Nanobody edits against a MerR family regulator from Niallia taxi

The site on this MerR family DNA-binding transcriptional regulator from Niallia taxi poses a mixed chemical problem. Its largely helical surface sets aliphatic and aromatic side chains among acidic and basic ones, so a binder must cover nonpolar patches without leaving buried charges unpaired.

The target sequence is: MGLTISEVAEKTGISPHTLRSYEKEGLVPTVNRDHNGIRIYEDYYLEWLSFRVCLRSRNMPLSEMKKYVELTQ

The starting nanobody (VHH) is: QVQLVESGGGLVQAGGTLKLSCAASGSIFGIASMAWYRQAPGKQRELVASIIDIGIITYADSVKGRFTISKDNAENTLYLRMNSLKPEDTAVYYCKARQIRRGRRYSYWGQGTQVTVSS

Co-folded model of the target and the binder:
């Protein structure tokens, strides 16, 4: 049911490096991992990621994005 | 509030084509995914196809190769093009949207549009 980081990157055009950096920003939920520690991207996480990308497309500064996401969580 | 209005359903012969539309309106900021579900009489509602806005598309196995989901972001309209229709595709088709708002994830459903495929 979930996608690997490589599958997400292929489907979205978002590099694996960028995907990992989104986790560190604190703007999206923690990505789940399988029993081997491999990232598994599920719909819940990907919907949050879509919202984060939407905020960026509106040229919102990172500090403002963090406040907005916190309010929307 | 998000309002979803489906259209394009109807009666069609087996092998035929229909195109469903779902117009989203209201407070649409933060919609992160949209989907088509269907429910046949006496059955549970099932996923047909979905789009997560960053570009991830999923289809139910029963419709792969025959149905195409797409979204016009400028019009906030979700589409489902259904080719090679079969009697087993007969169902009410529902549009679903998921919105991220104020730290929460909300789901919205349309009223549905009937698709009937005759032999």
């Amino acid at each position: 049911m979930g996608l690997t980081i490589s599958e997400v990157a292929e489907k979205t055009g978002i590099s694996p490096h960028t995907l990992r950096s989104y986790e560190k920003e604190g703007l999206v939920p923690t990505v789940n991992r399988d029993h081997n520690g491999i990232r598994i991207y599920e719909d819940y996480y990907l919907e949050w990621l879509s919202f984060r990308v939407c905020l960026r497309s509106r040229n919102m500064p990172l500090s403002e994005m963090k406040k907005y996401v916190e309010l929307t969580q | 509030q998000v309002q979803l209005v489906e259209s394009g359903g109807g009666l069609v012969q087996a092998g035929g084509t229909l195109k469903l539309s779902c117009a989203a309106s209201g407070s649409i900021f933060g919609i992160a995914s949209m989907a088509w579900y269907r429910q046949a009489p006496g059955k549970q509602r099932e996923l047909v196809a979905s789009i997560i806005d960053i570009g991830i598309i999923t289809y139910a196995d029963s419709v792969k190769g025959r149905f195409t989901i797409s979204k016009d972001n400028a019009e906030n309209t979700l589409y489902l093009r259904m080719n090679s229709l079969k009697p087993e595709d007969t169902a009410v088709y529902y549009c679903k949207a998921r919105q991220i708002r104020r730290g929460r994830r909300y789901s919205y459903w349309g009223q549905g549009t009937q698709v009937t495929v005759s032999s």

Numbering runs sequentially along each chain, with no antibody scheme applied. All structures and verdicts here come from computed predictions, and no affinity has been measured. Each mutant is built on the running best and compared with it.

The first mutant carries p.Arg105Trp in CDR3, where the binder's arginine packs on target Tyr44 and forms a salt bridge with Glu47. This edit is expected to strengthen the complex, and it enters the running best. The tryptophan lies against target Tyr44, Glu47 and Trp48. Added aromatic packing probably outweighs the lost salt bridge, especially as binder Arg98 already pairs with that glutamate.

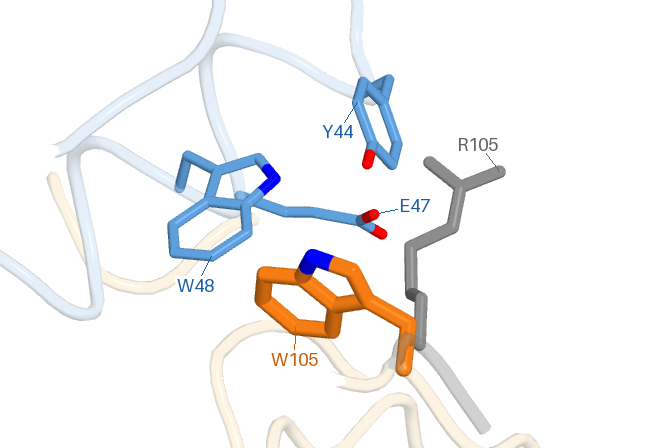
Binder edit p.Arg105Trp is shown with the old side chain in gray, the new one in orange and target Tyr44, Glu47 and Trp48 in blue. Dashes in these pictures mark polar contacts in a single prediction; a bond that most other predictions lack is treated as absent in the text.

In CDR1, p.Ala32Val enlarges a binder residue that rests on target Glu47. The call is that predicted binding is flat, so alanine stays. Valine additionally reaches target Ser50 and Phe51, which suggests there is room here but little reward for filling it.

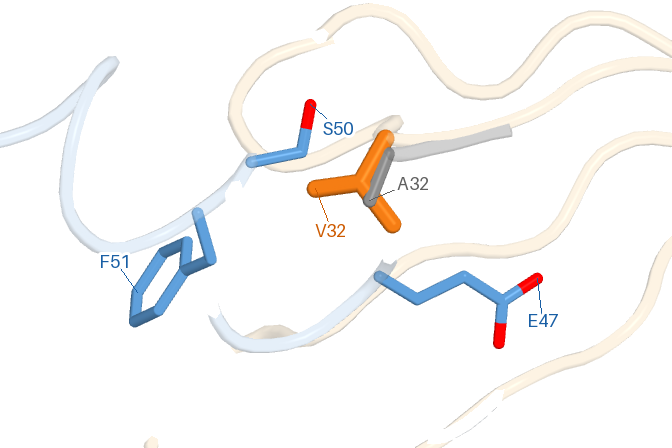
Binder edit p.Ala32Val is shown with target Glu47, Ser50 and Phe51.

Also in CDR1, p.Phe29Leu replaces a ring that packs on target Phe51, Leu55 and Arg58. Predicted affinity decreases relative to the running best, and the edit is dropped. Leucine keeps only the Arg58 contact and seems too small to span the patch. A new backbone hydrogen bond between binder Gly103 and target Thr72 does not make up the difference.

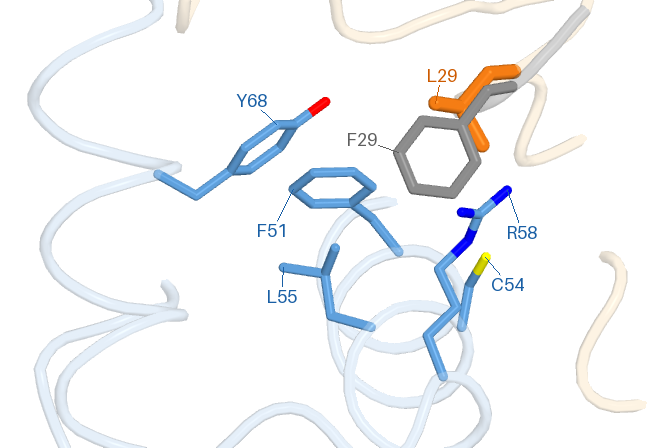
Binder edit p.Phe29Leu is shown with target Phe51, Cys54, Leu55, Arg58 and Tyr68.

The edit p.Arg102Asn removes a charge from a CDR3 residue that only grazes target Leu71. In summary, the prediction is a neutral change, and the running best stands. Asparagine makes the same marginal contact, so neither side chain appears to contribute much.

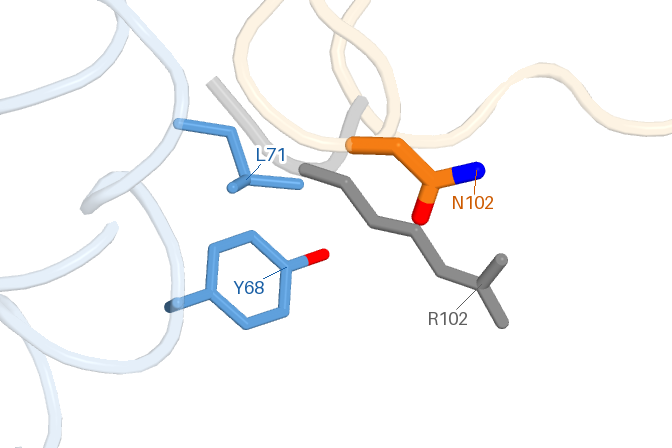
Binder edit p.Arg102Asn is shown with target Tyr68 and Leu71.

In CDR2, p.Gly55Lys adds a long, basic side chain where the binder brushes target Lys11. What this does, in the model, is leave binding about as it was, and it is not adopted. The lysine hardly meets Lys11 either, and the backbone hydrogen bond from binder Ile54 to target Ser50 disappears without evident cost.

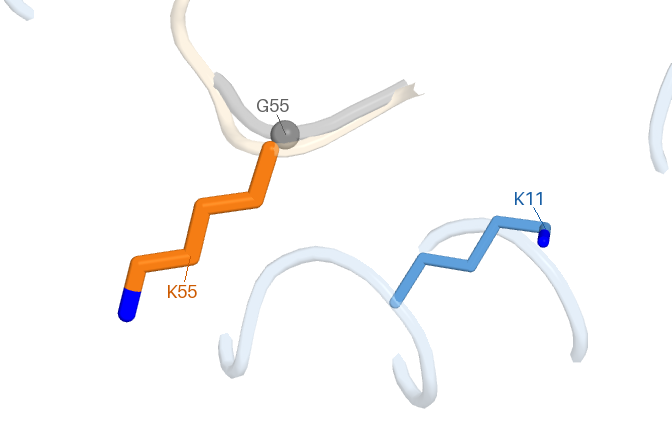
Binder edit p.Gly55Lys is shown with target Lys11.

The binder is next altered by p.Ser33Arg, at a CDR1 serine that packs on target Glu47 and hydrogen bonds to it. Its predicted grip is greatly loosened, and serine stays. No reliable bound arrangement emerges. Although arginine complements glutamate in charge, it is probably too long for a spot where serine already reaches.

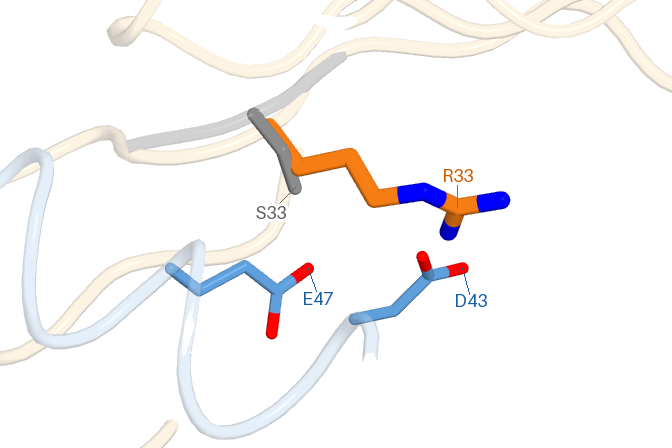
Binder edit p.Ser33Arg is overlaid on the earlier design's pose, with target Asp43 and Glu47.

Two CDR2 edits come together in p.Ile52Leu and p.Ile56Tyr. Binder Ile52 packs on target Asp43, Leu46 and Glu47, while binder Ile56 lies against target Leu3, Lys11, Thr12 and Leu46. The pair is expected to weaken the complex severely and is discarded. The mutant cannot be placed with confidence. Either edit might spoil the fit around target Leu46, and this result cannot separate them.

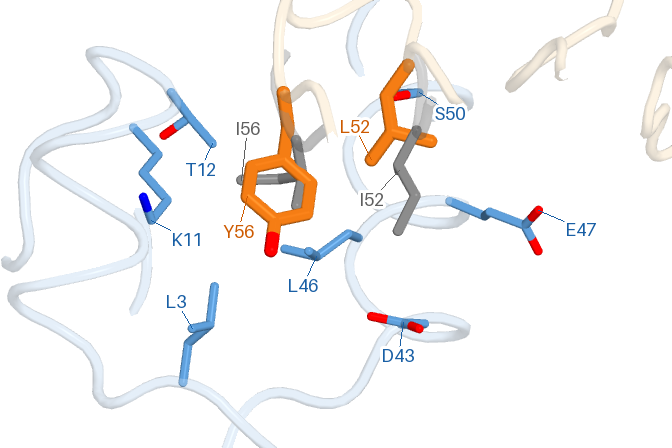
Binder edits p.Ile52Leu and p.Ile56Tyr are shown with target Leu3, Lys11, Thr12, Asp43, Leu46, Glu47 and Ser50.

In CDR3, p.Ile100Val trims a side chain that sits on target Trp48 and Phe51. The computed call is that binding is essentially flat, and isoleucine remains. Valine touches both rings too, so the extra carbon seems dispensable.

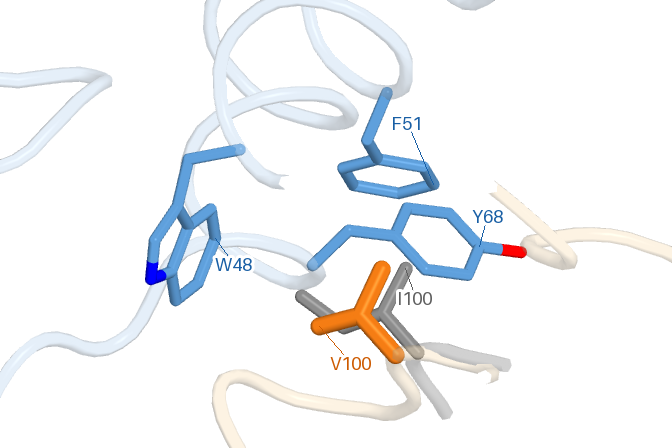
Binder edit p.Ile100Val is shown with target Trp48, Phe51 and Tyr68.

Now p.Ile52Leu comes alone, reshaping the binder residue that meets target Asp43, Leu46 and Glu47. Predicted affinity falls far below that of the running best, which is retained. Again there is no convincing pose. Since the two residues are isomers, the position of the branch probably matters. This edit suffices to account for the double mutant's result, leaving tyrosine at binder position 56 unjudged.

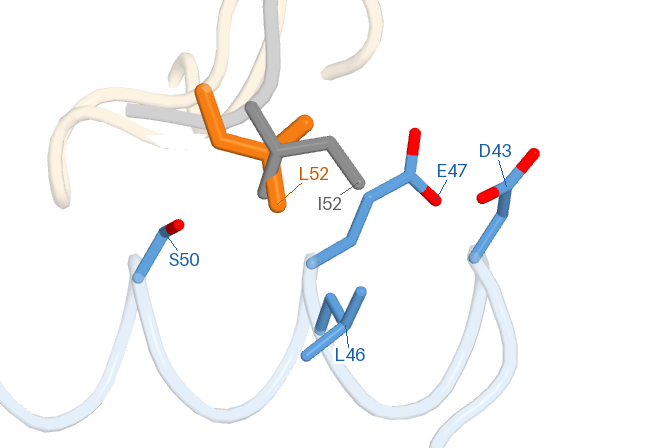
Binder edit p.Ile52Leu is shown with target Asp43, Leu46, Glu47 and Ser50.

The next mutant combines p.Ile54Val with p.Arg102Asn. Binder Ile54 packs on target Thr12, Leu49, Ser50 and Val53, with a backbone hydrogen bond to Ser50, while binder Arg102 skims target Leu71. The summary is a predicted improvement, and both edits carry forward. Valine keeps all those contacts except Val53, asparagine lightly touches target Tyr68 and Leu71, and binder Gly103 gains a backbone hydrogen bond to target Thr72. As p.Arg102Asn alone is neutral, a better-seated valine is a plausible cause, though the edits may act jointly.

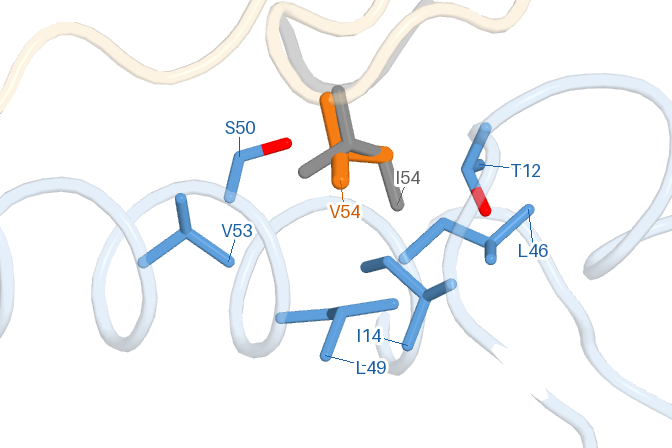
Binder edit p.Ile54Val is shown with target Thr12, Ile14, Leu46, Leu49, Ser50 and Val53.

With p.Ser33Leu, a nonpolar side chain replaces the binder hydroxyl that bonds to target Glu47. What this does is sharply reduce predicted binding, and it is set aside. The model finds no dependable placement. Leucine cannot supply the hydrogen bond and, like arginine, probably crowds the glutamate.

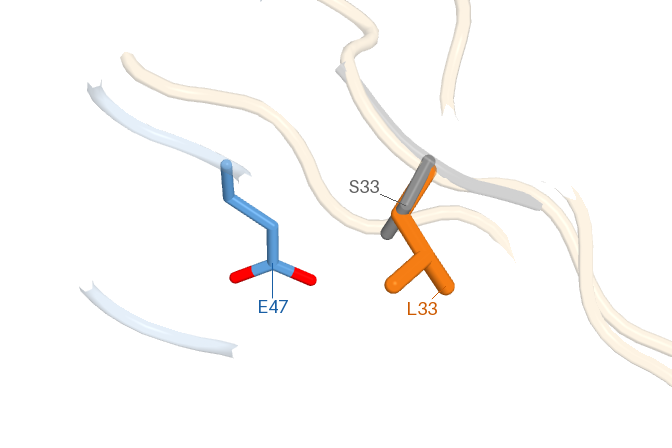
Binder edit p.Ser33Leu is overlaid on the earlier design's pose, with target Glu47.

The updated binder is then altered by p.Ala32Val, again at the alanine resting on target Glu47. Its modelled grip stays much as it was, and the edit is not kept. Valine once more adds target Ser50 and Phe51. Meanwhile, binder Phe29 trades target Phe51 for Cys54, binder Asn102 gains a backbone hydrogen bond to target Tyr68, and binder Gly103 loses its bond to target Thr72. These shifts may cancel out.

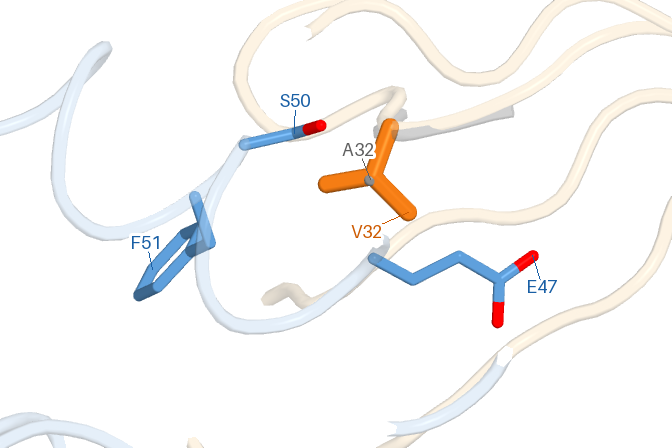
Binder edit p.Ala32Val is shown with target Glu47, Ser50 and Phe51.

The edit p.Gly55Ala adds a methyl group where CDR2 passes lightly over target Lys11. It is expected to weaken the complex, so glycine stays. Alanine's contact is equally faint, and binder Val54 gains packing on target Val53. The contacts do not explain the loss, and lysine's neutral result in the earlier background argues against a simple need for glycine.

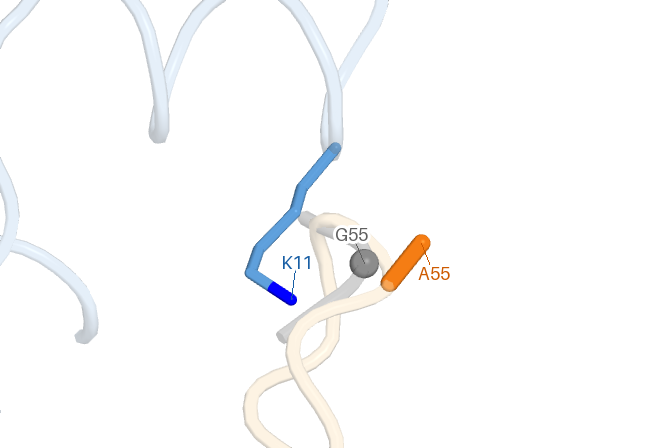
Binder edit p.Gly55Ala is shown with target Lys11.

Together, p.Ser33Tyr and p.Arg98Met replace two binder partners of target Glu47, the hydrogen-bonding serine in CDR1 and the salt-bridging arginine in CDR3. The call is that predicted binding is far down, and neither edit is kept. No trustworthy pose results. Tyrosine may crowd the glutamate while methionine leaves its charge unpaired, but neither is tested alone.

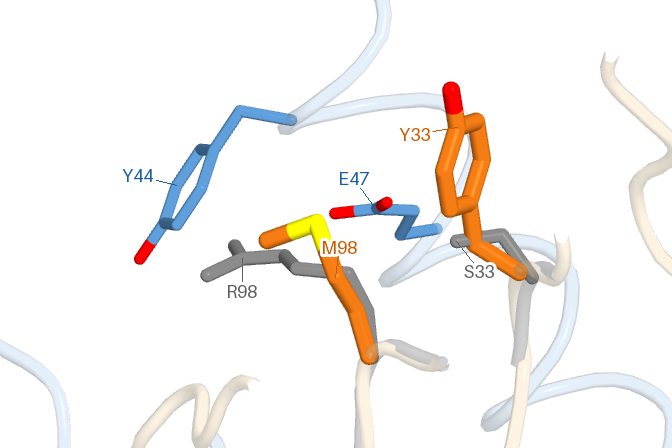
Binder edits p.Ser33Tyr and p.Arg98Met are overlaid on the earlier design's pose, with target Tyr44 and Glu47.

In CDR3, p.Gly103Tyr puts a ring on a residue whose only contact is a backbone hydrogen bond with target Thr72. Predicted affinity increases greatly, and this mutant becomes the running best. Tyrosine keeps a backbone bond to Thr72, packs on target Lys67, Tyr68 and Leu71, and hydrogen bonds to target Glu64. Covering this helical surface likely drives the gain, even though binder Phe29 loses contact with target Phe51.

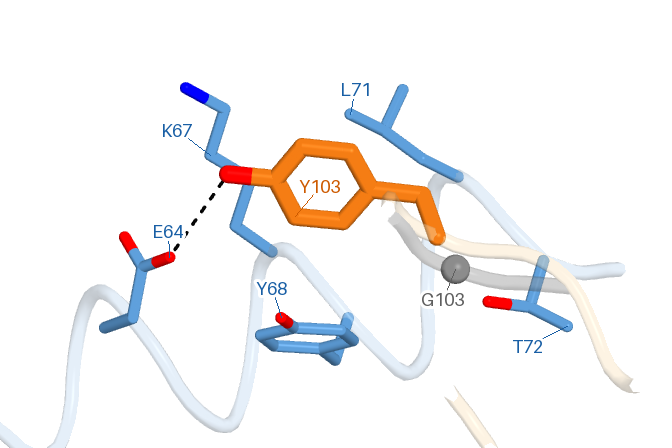
Binder edit p.Gly103Tyr is shown with target Glu64, Lys67, Tyr68, Leu71 and Thr72.

The following mutant pairs p.Val54Asn with p.Tyr103Gly. Binder Val54 sits on target Thr12, Leu49 and Ser50, while binder Tyr103 engages the stretch from target Glu64 to Thr72. The prediction amounts to a major setback, and both edits are dropped. No credible pose remains. Removing the ring presumably gives up its benefit, but the previous running best docks with glycine there, which implicates the polar asparagine in a partly nonpolar niche.

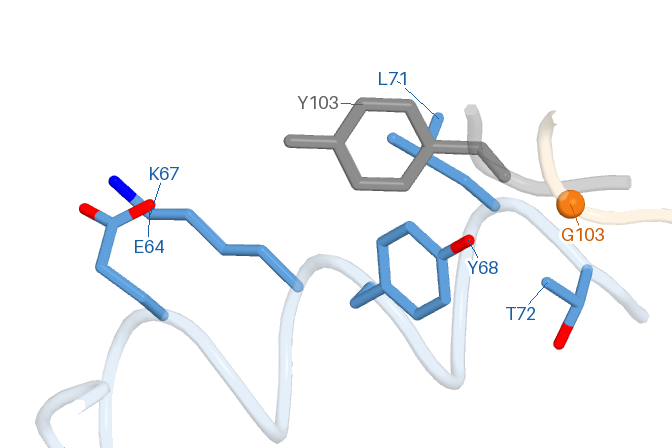
Binder edit p.Tyr103Gly is shown with target Glu64, Lys67, Tyr68, Leu71 and Thr72.

With p.Tyr103Phe, the binder loses the hydroxyl that bonds to target Glu64. The effect is to leave predicted binding about where it was, and tyrosine is retained. Phenylalanine preserves the packing on target Lys67, Tyr68 and Leu71 and the backbone bond to Thr72, so the ring appears to supply most of the benefit.

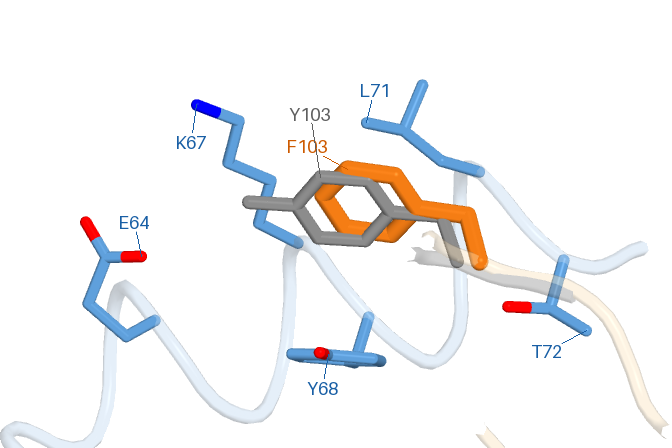
Binder edit p.Tyr103Phe is shown with target Glu64, Lys67, Tyr68, Leu71 and Thr72.

The binder is also altered by p.Thr58Tyr, at a CDR2 position with no consistent target contact. Its predicted grip is essentially unchanged, and threonine stays. Tyrosine finds no lasting partner either, probably because it lies outside the interface, although binder Phe29 regains target Phe51.

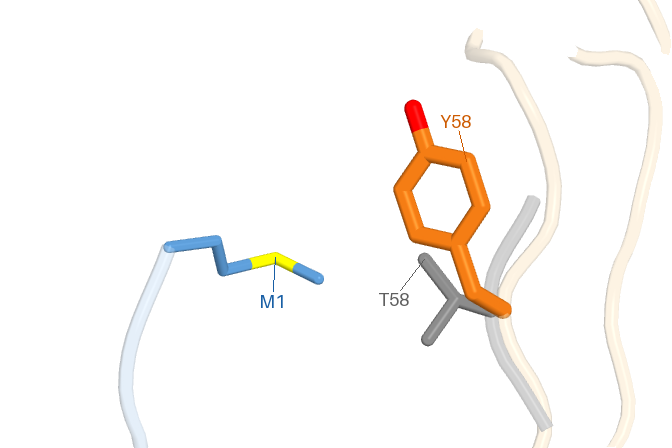
Binder edit p.Thr58Tyr is shown with target Met1.

The best design overall carries p.Ile54Val, p.Arg102Asn, p.Gly103Tyr and p.Arg105Trp. It has a confidently modelled interface and is predicted to bind far better than the starting nanobody.

Its sequence is: QVQLVESGGGLVQAGGTLKLSCAASGSIFGIASMAWYRQAPGKQRELVASIIDVGIITYADSVKGRFTISKDNAENTLYLRMNSLKPEDTAVYYCKARQIRNYRWYSYWGQGTQVTVSS

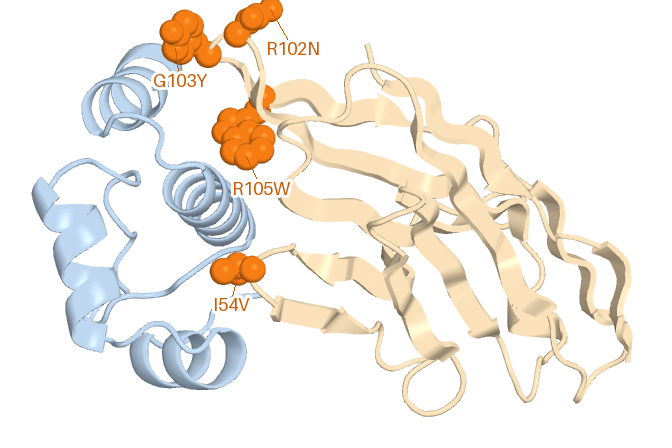
The final complex is shown with the target in pale blue, the binder in pale orange and the side chains that differ from the start as orange spheres.

For this target, the predictions favor aromatic rings at three binder positions: phenylalanine at 29 against target Leu55 and Arg58, tyrosine or phenylalanine at 103 against Lys67, Tyr68 and Leu71, and tryptophan at 105 against Glu47 and Trp48. They also favor compact, beta-branched hydrophobic residues, with isoleucine at 52 and probably valine at 54 along target Leu46 to Ser50, and either at 100 on Trp48 and Phe51. Target Glu47 appears best served by the small hydroxyl side chain of binder Ser33. Binder Arg98 pairs with that glutamate and Ile56 covers target Leu46, so both are reasonable to keep, though neither is changed in isolation.

The predictions argue against bulk at binder position 33, leucine at 29 or 52, asparagine at 54 and alanine at 55. They show little return from the substitutions tried singly at 32, 58 and 102.